Designing a nanobody against HypA

Our target is the hydrogenase maturation factor HypA from a Clostridia bacterium, a member of a protein family that helps deliver nickel to hydrogenases.

Here is the target sequence: MHELALAQEMLVILNEEAARHRLKKVTGITLEVGVLANVVPEALSFAFEALTGDTIFEGATLVLHKIPVKAVCQDCGESYTALQIPFFCPQCKSNKASILAGTELHIVNLMGEAHDDY

And here is the starting binder, a nanobody of 121 residues: QVQLQESGGGLEQPGGSLRLSCATSGVTGSISLLGWYRQAPGKQRELVATFDSRGRIYYADFVEGRFTISRDNAKNTVYLQMNGLRPEDTAVYYCHAFIYDRGTRTFRFYWGQGTQVTVSS

Predicted structure:
């Protein structure tokens, strides 16, 4: 359910981005998804497939890449990265961290067919 | 920096009412979703209610018409009016925002600290 609402709003933005690039058809979407994003990648993919019929995105290949966590330990100040949750400071094993990256979804690329008739 | 600050939680009797508030600040992108989630002990976090980018409202099925989401754009505040409270509504309620920044082509999901709602049995 929650991935469906996210996918609906992401498609609003993706439509705007496709229009800015004058695409009449989108054949590929590349996203980066943070480890700490509130998103299950497989559920997001299913939501996109459900919502893209009869749109310029129909049949588009969706590629999802992981963004690792970047964190600063709040107890000892060590900067570190993590690829999975749960994660802990490698220096002091604290679970208290300031998060610098890994909570976002990024649009890396849209691929498609441009309007040919100007 | 985006900040979400909840208030209004507390202890209530079954059938009672609470109004949750969430003050928002620091938003520089476009808000795609703005609303409320909850997490009961031992359960997964679940969507309660949200506004989308066009102002349309979604409620989870378990709300059953008992809760109303609203907002005051002049105060940058979103509200959840909770009526007909039941013991199963006991949870931490989180304000959430899903925000797009076109300059970085990035969506981010933001959370408040949470406010406890407890409905006695």
């Amino acid at each position: 359910m929650h991935e469906l609402a996210l996918a609906q709003e992401m498609l609003v933005i993706l439509n705007e981005e496709a229009a800015r690039h004058r695409l009449k058809k989108v054949t590929g979407i590349t996203l980066e998804v943070g480890v700490l994003a509130n998103v299950v990648p497989e559920a997001l993919s299913f939501a996109f497939e459900a919502l893209t019929g009869d749109t310029i995105f129909e049949g588009a290949t969706l590629v999802l890449h992981k963004i690792p966590v970047k964190a600063v330990c709040q107890d000892c100040g060590e900067s570190y990265t993590a690829l999975q949750i749960p994660f802990f400071c490698p220096q002091c094993k604290s679970n208290k961290a300031s998060i610098l990256a890994g909570t976002e979804l990024h649009i890396v690329n849209l691929m498609g067919e441009a309007h040919d008739d100007y | 920096q985006v900040q979400l600050q909840e208030s209004g939680g507390g202890l209530e009797q079954p059938g009672g009412s609470l109004r949750l508030s969430c003050a928002t600040s620091g938003v520089t992108g476009s808000i795609s979703l703005l609303g409320w989630y909850r997490q009961a002990p031992g359960k997964q976090r679940e969507l309660v209610a949200t506004f989308d980018s066009r102002g349309r409202i979604y409620y989870a099925d378990f709300v059953e018409g008992r809760f109303t989401i609203s907002r005051d754009n002049a105060k940058n505040t979103v509200y959840l009016q909770m009526n007909g409270l039941r013991p199963e509504d006991t949870a931490v309620y989180y304000c959430h925002a899903f925000i797009y920044d076109r300059g970085t082509r990035t969506f981010r999901f933001y959370w408040g600290q949470g406010t406890q709602v407890t409905v006695s049995s």

The site on the target combines an N-terminal helix, from His2 to Arg20, with a strand from Glu104 to Val108 and nearby loop residues, including Ala37 to Val39 and Thr103. Numbering runs sequentially along each chain and follows no antibody scheme.

Every structure and binding effect we discuss is computed, and none is measured. Each trial makes a substitution in the best binder so far, which we call the incumbent, and is compared with it.

Trial 1. Let's talk about F98H. In the binder's CDR3 loop, Phe98 rests against Leu6 and Met10 of the target helix. The substitution is predicted to leave binding about the same, so the starting design remains the incumbent. His98 gives up those hydrophobic contacts and hydrogen-bonds to the target's Glu9, as does the binder's Ser32, while the binder's Tyr37 loses the target's His2. The polar gains plausibly offset the losses.

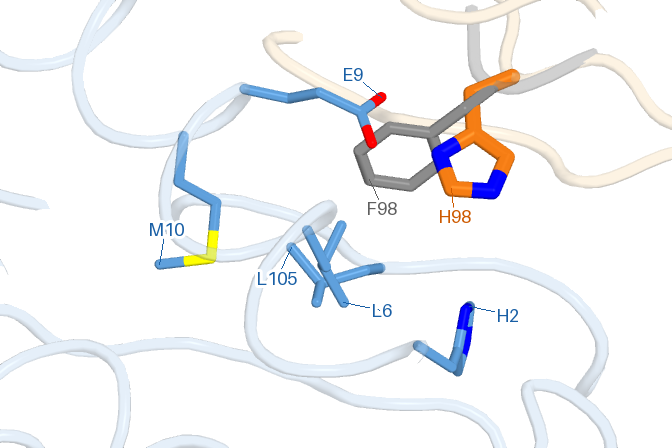
F98H is shown near the target's Leu6, Glu9 and Met10, with the old side chain in gray, the new one in orange and target residues in blue. Dashes in these pictures mark polar contacts in a single prediction; the text goes by what most predictions agree on, which may be fewer bonds.

Trial 2. Next comes F107T, also in CDR3. The binder's Phe107 lies among the target's Met10, Ile13, Leu105 and Ile107, and its backbone pairs with that of Leu105. F107T is predicted to be very unfavorable for binding, and we keep the incumbent. The model cannot place this variant reliably, so we have no new contacts to read. Threonine is small and partly polar, and probably cannot fill the hydrophobic space between helix and strand.

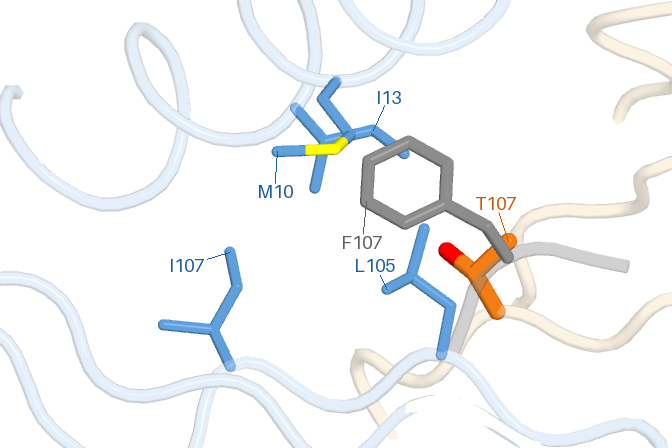
F107T is shown with the target's Met10, Ile13, Leu105 and Ile107.

Trial 3. We move to CDR2 for D52Y. The binder's Asp52 sits against the target's Glu9, putting two negative charges close together. Once D52Y is made, the binder is expected to grip the target more tightly, and this design becomes the incumbent. Tyr52 lies along the target's Ala5, Gln8 and Glu9 and hydrogen-bonds to Gln8. The likely benefit is twofold, since a repulsion disappears and a broad ring covers more of the helix, though we cannot separate the two effects.

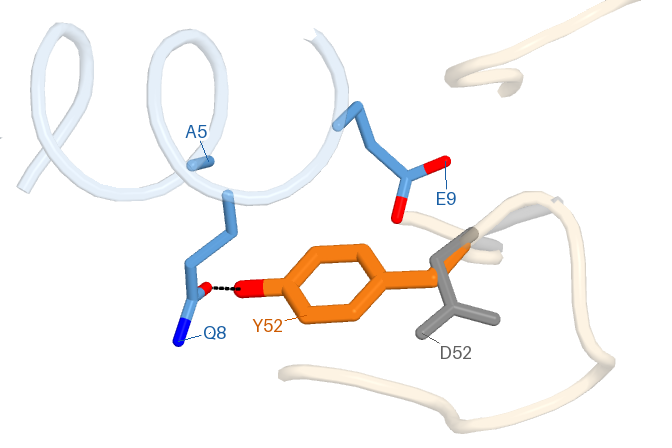
D52Y is shown with the target's Ala5, Gln8 and Glu9.

Trial 4. Now consider S32R in CDR1, where the binder's Ser32 touches the target's Glu9. In terms of predicted binding, S32R makes the binder superior to the incumbent, so we carry it forward along with Tyr52. Arg32 forms a salt bridge with Glu9 and reaches the target's Ile13. Arginine seems suited to this spot because its positive tip complements the acid while its long stem can lie against a hydrophobic neighbor.

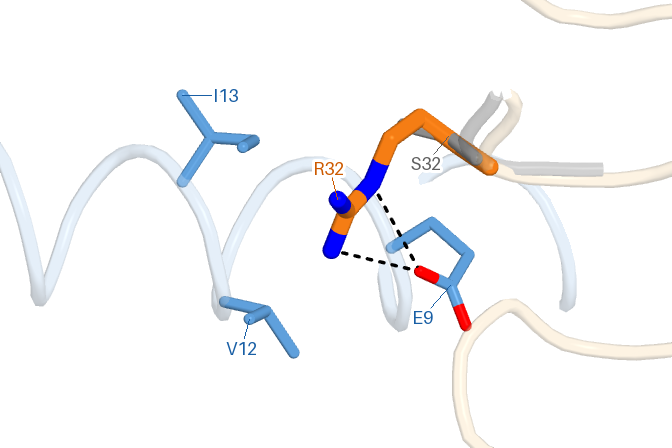
S32R is shown with the target's Glu9, Val12 and Ile13.

Trial 5. R102H takes us back to CDR3. In the incumbent, the binder's Arg102 forms salt bridges with the target's Glu16 and Glu17, but also sits near the positively charged Arg20. The computed call is no real difference, and Arg102 stays. His102 only grazes the target's Ile13 and Glu16. Attraction and repulsion vanish together and may cancel, or these bridges may simply be worth little.

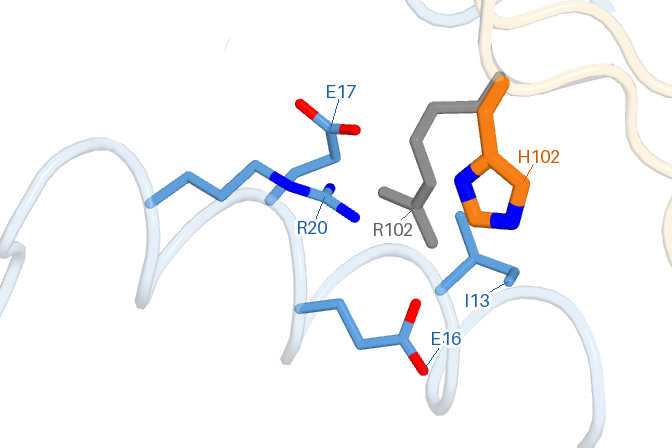
R102H is shown with the target's Ile13, Glu16, Glu17 and Arg20.

Trial 6. Let's talk about L33V. The binder's Leu33, in CDR1, nestles against the target's Ala5, Leu6 and Glu9. Shortening it makes no appreciable change to predicted binding, and the incumbent stands. Val33 has only a light touch on Leu6 and Glu9. Elsewhere, the binder's Tyr52 loses the target's Gln8, and its Tyr37 no longer leans on the target's His2. Apparently a smaller aliphatic side chain is enough here, and those neighboring contacts are dispensable.

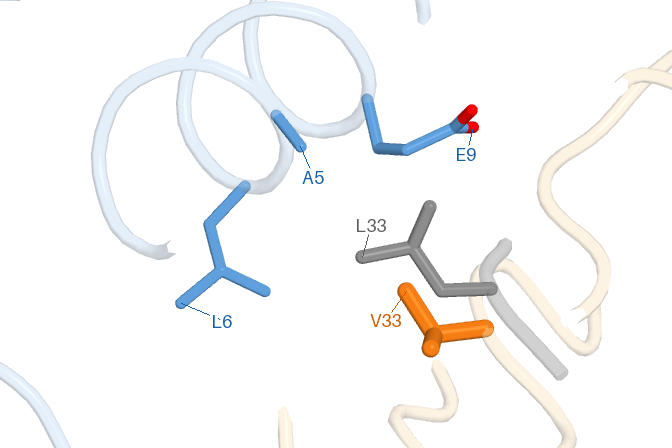
L33V is shown with the target's Ala5, Leu6 and Glu9.

Trial 7. With F98P we revisit the binder's Phe98, whose ring meets the target's Leu6 and Met10. F98P is modelled as unfavorable for binding, so we keep phenylalanine. Pro98 retains Leu6 but loses Met10. The binder's Phe107 picks up contacts on the helix, while its Arg32, Leu33 and Tyr37 each shed one. Unlike histidine, proline offers no hydrogen bond in compensation, and its constrained backbone may also distort the base of CDR3.

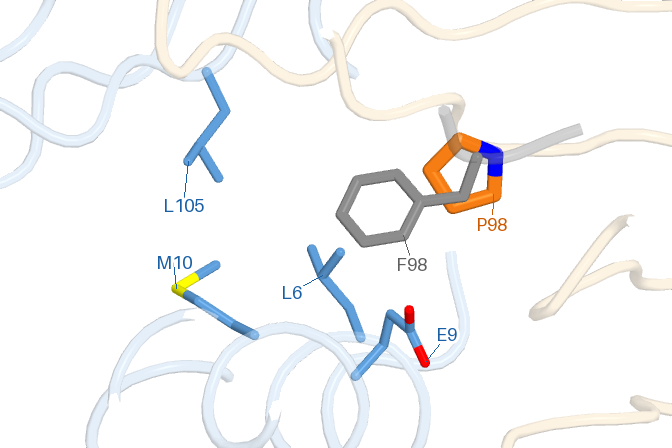
F98P is shown with the target's Leu6, Glu9, Met10 and Leu105.

Trial 8. L33F puts an aromatic ring in place of the binder's Leu33, the neighbor of the target's Ala5, Leu6 and Glu9. Once it is made, the binder is predicted to grip more loosely than the incumbent, and Leu33 stays. Phe33 touches the target's His2 and Leu6, leaving Ala5 and Glu9, and the binder's Arg56 gains a salt bridge to Glu9. The binder's Tyr37 and Tyr52 lose the same contacts as with valine, so those losses alone are an unlikely explanation. More probably, the ring is too bulky to sit where leucine does.

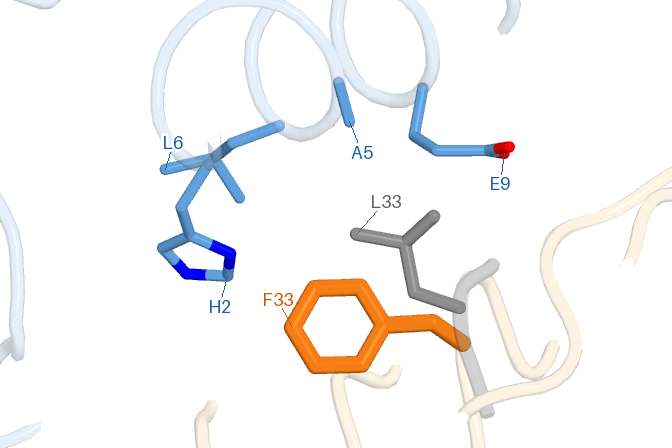
L33F is shown with the target's His2, Ala5, Leu6 and Glu9.

Trial 9. We turn to S53D in CDR2. The binder's Ser53 hydrogen-bonds to the target's Glu9 through both its backbone and its side chain. For binding the target, S53D is expected to make the binder inferior to the incumbent, and we leave it behind. Asp53 makes neither bond and brings a negative charge close to Glu9. This probably recreates the kind of repulsion we saw with Asp52.

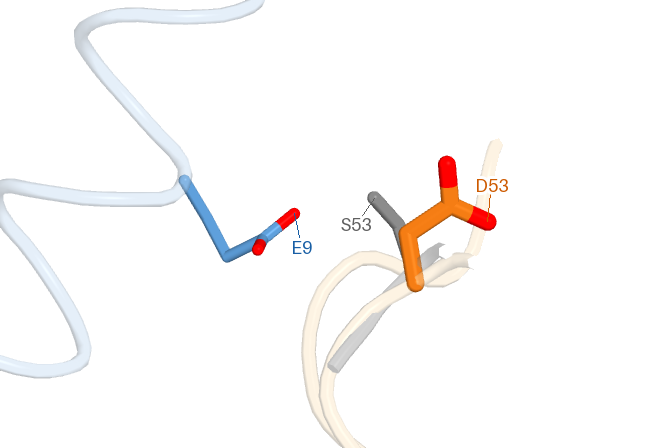
S53D is shown with the target's Glu9.

Trial 10. S53A removes the hydroxyl of that same serine, one of its links to the target's Glu9. The prediction this time is about even, and Ser53 stays. Ala53 keeps the backbone hydrogen bond, while the binder's Arg102 loses its salt bridges. So the hydroxyl looks optional, and the cost of aspartate more likely comes from its charge and the lost backbone bond.

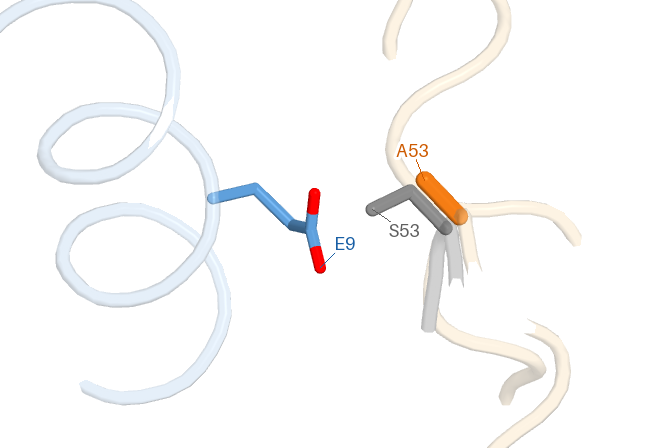
S53A is shown with the target's Glu9.

Trial 11. Let's talk about F98K, which replaces the binder's ring beside the target's Leu6 and Met10 with a flexible, charged chain. It is predicted to hurt binding severely, and the incumbent holds. Lys98 forms a salt bridge with the target's Glu9, but the hydrophobic contacts of Phe98 are gone. The binder's Leu33 also loses the target's Ala5 and Leu6, and its Tyr37 loses the hydrogen bond to His2. Reaching Glu9 apparently cannot repay this disruption. Taken with histidine and proline, the result suggests that position 98 prefers a flat, largely uncharged ring.

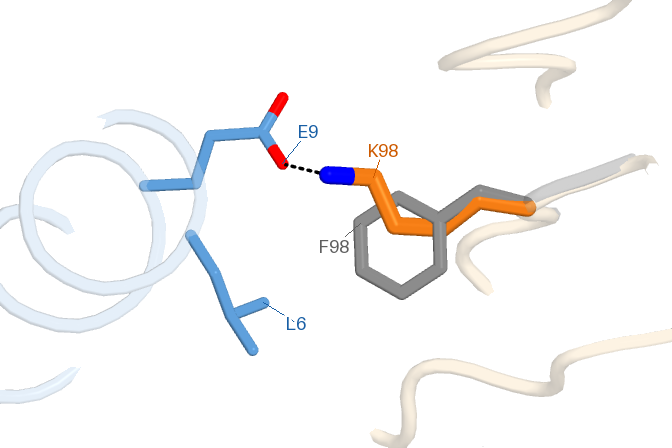
F98K is shown with the target's Leu6 and Glu9, with the old binder superimposed on the new pose.

Trial 12. Next is R105I in CDR3. The binder's Arg105 forms a salt bridge with the target's Glu17 and a backbone hydrogen bond with His106, and it both rests on Ile107 and pairs with its backbone. R105I is computed to be unfavorable for binding, so arginine stays. Ile105 preserves the Ile107 contacts but loses Glu17 and His106. The binder's Tyr100 and Arg102 also lose contacts, although its Phe109 gains a backbone bond to the target's Thr103. The long, charged side chain may help seat this loop, but with so much shifting we cannot blame one contact.

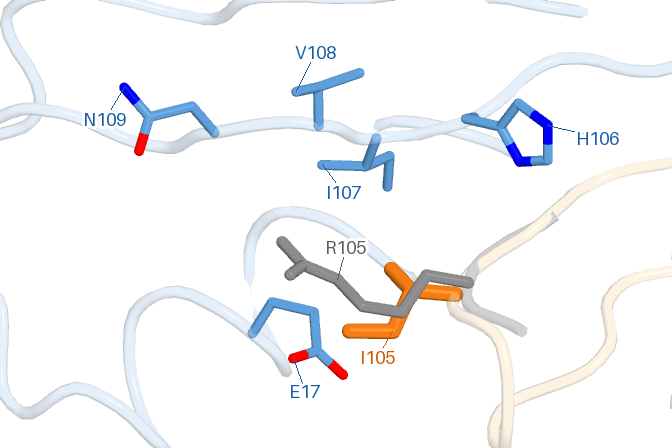
R105I is shown with the target's Glu17, His106, Ile107, Val108 and Asn109.

Trial 13. R56H concerns the binder's Arg56 in CDR2, which just brushes the target's Gln8. Once R56H is made, the binder should, by the prediction, grip about as tightly as the incumbent, which we keep. His56 makes no lasting contact with the target, so this position seems peripheral. The binder's Arg102 again loses its salt bridges without a clear penalty, which suggests that they contribute little.

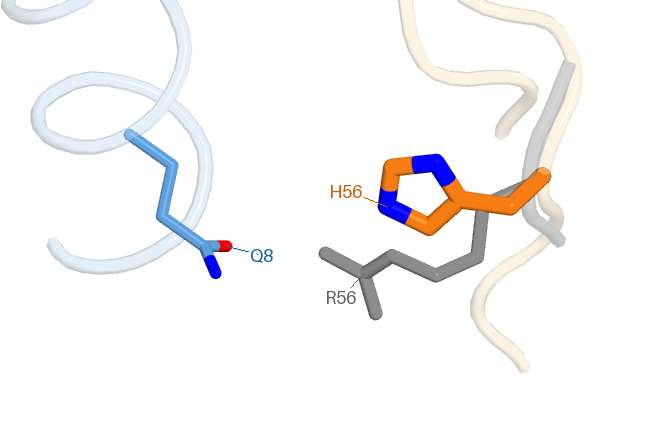
R56H is shown with the target's Gln8.

Trial 14. F107Y adds a hydroxyl to the binder's Phe107, the ring surrounded by the target's Met10, Ile13, Leu105 and Ile107. In terms of modelled binding, it makes the binder far inferior to the incumbent, and phenylalanine stays. As with threonine, no trustworthy arrangement of the complex emerges. We can infer that the pocket is both snug and hydrophobic, with threonine underfilling it and tyrosine's hydroxyl finding no room or no partner.

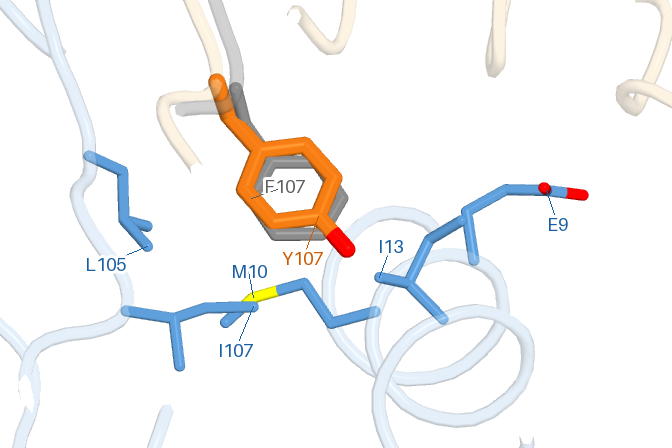
F107Y is shown with the target's Glu9, Met10, Ile13, Leu105 and Ile107.

Trial 15. Now take F109N, near the end of CDR3. The binder's Phe109 contacts the target's Leu6, Ala37, Val39 and Leu105. The computed call is much better, and this design becomes the incumbent. Asn109 keeps Leu6 and hydrogen-bonds to the backbone of Ala37. New hydrogen bonds also join the binder's Arg108 to the target's Thr103 and the binder's Trp111 to the target's Asn38, while the binder's Thr106 trades its bond to His106 for a simple contact. A smaller polar side chain may satisfy the exposed loop backbone and let its neighbors settle closer, despite covering less hydrophobic surface.

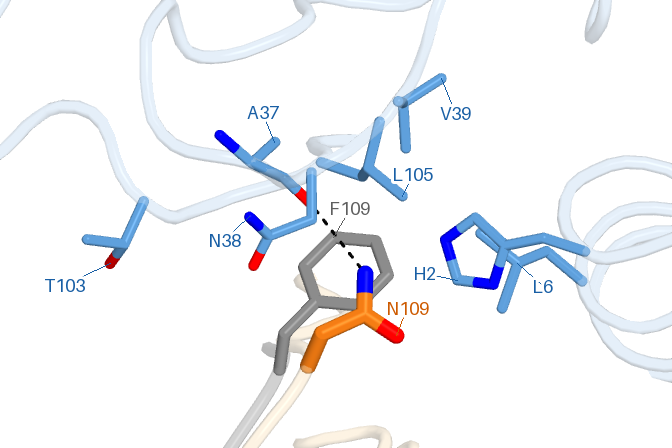
F109N is shown with the target's Leu6, Ala37, Asn38, Val39, Thr103 and Leu105.

Trial 16. Let's talk about R108D. The binder's Arg108 hydrogen-bonds to the target's Thr103 and lies against Glu104. Reversing its charge is predicted to hurt binding greatly, so we keep the incumbent. Asp108 has no persistent target contact, and the binder adopts a different pose. A short acid probably cannot reach Thr103 and would be repelled by Glu104, though the changed pose makes a local explanation tentative.

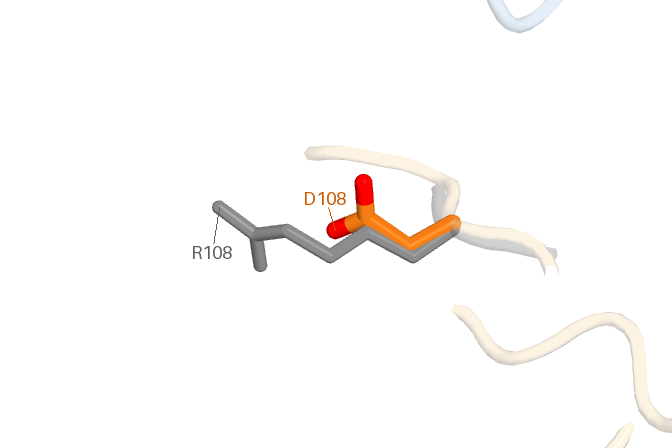
R108D is shown with the old binder superimposed on the new pose, and no target residue is near enough to be drawn.

The best design overall is the one from trial 15, carrying S32R, D52Y and F109N. It is predicted to bind far better than the starting nanobody, and its interface is modelled with confidence.

Here is its sequence: QVQLQESGGGLEQPGGSLRLSCATSGVTGSIRLLGWYRQAPGKQRELVATFYSRGRIYYADFVEGRFTISRDNAKNTVYLQMNGLRPEDTAVYYCHAFIYDRGTRTFRNYWGQGTQVTVSS

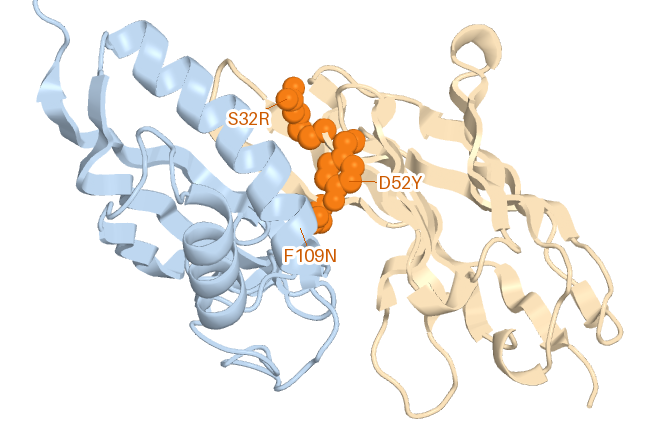
The whole final complex is shown with the target in pale blue, the binder in pale orange and the side chains that differ from the start as orange spheres.

So what does this target want from a binder? The predictions favor a hydrophobic center, with the binder's Phe107 between the target's helix and strand and a flat ring such as Phe98 over Leu6 and Met10. A modest aliphatic side chain, leucine or valine, suits binder position 33. Around the target's Glu9, they favor arginine at binder position 32, tyrosine at 52 and a small neutral residue at 53 that preserves the backbone hydrogen bond. Along the target's strand, they favor keeping the backbone pairing and the binder's Arg105 and Arg108, with a small polar Asn109 facing the Ala37 loop. Binder positions 56 and 102 look more forgiving.

The predictions argue against acids facing the target's Glu9 or Glu104. In the binder, they also disfavor a bulky ring at 33, proline or lysine at 98, isoleucine at 105, and either shrinking Phe107 or adding a hydroxyl to it.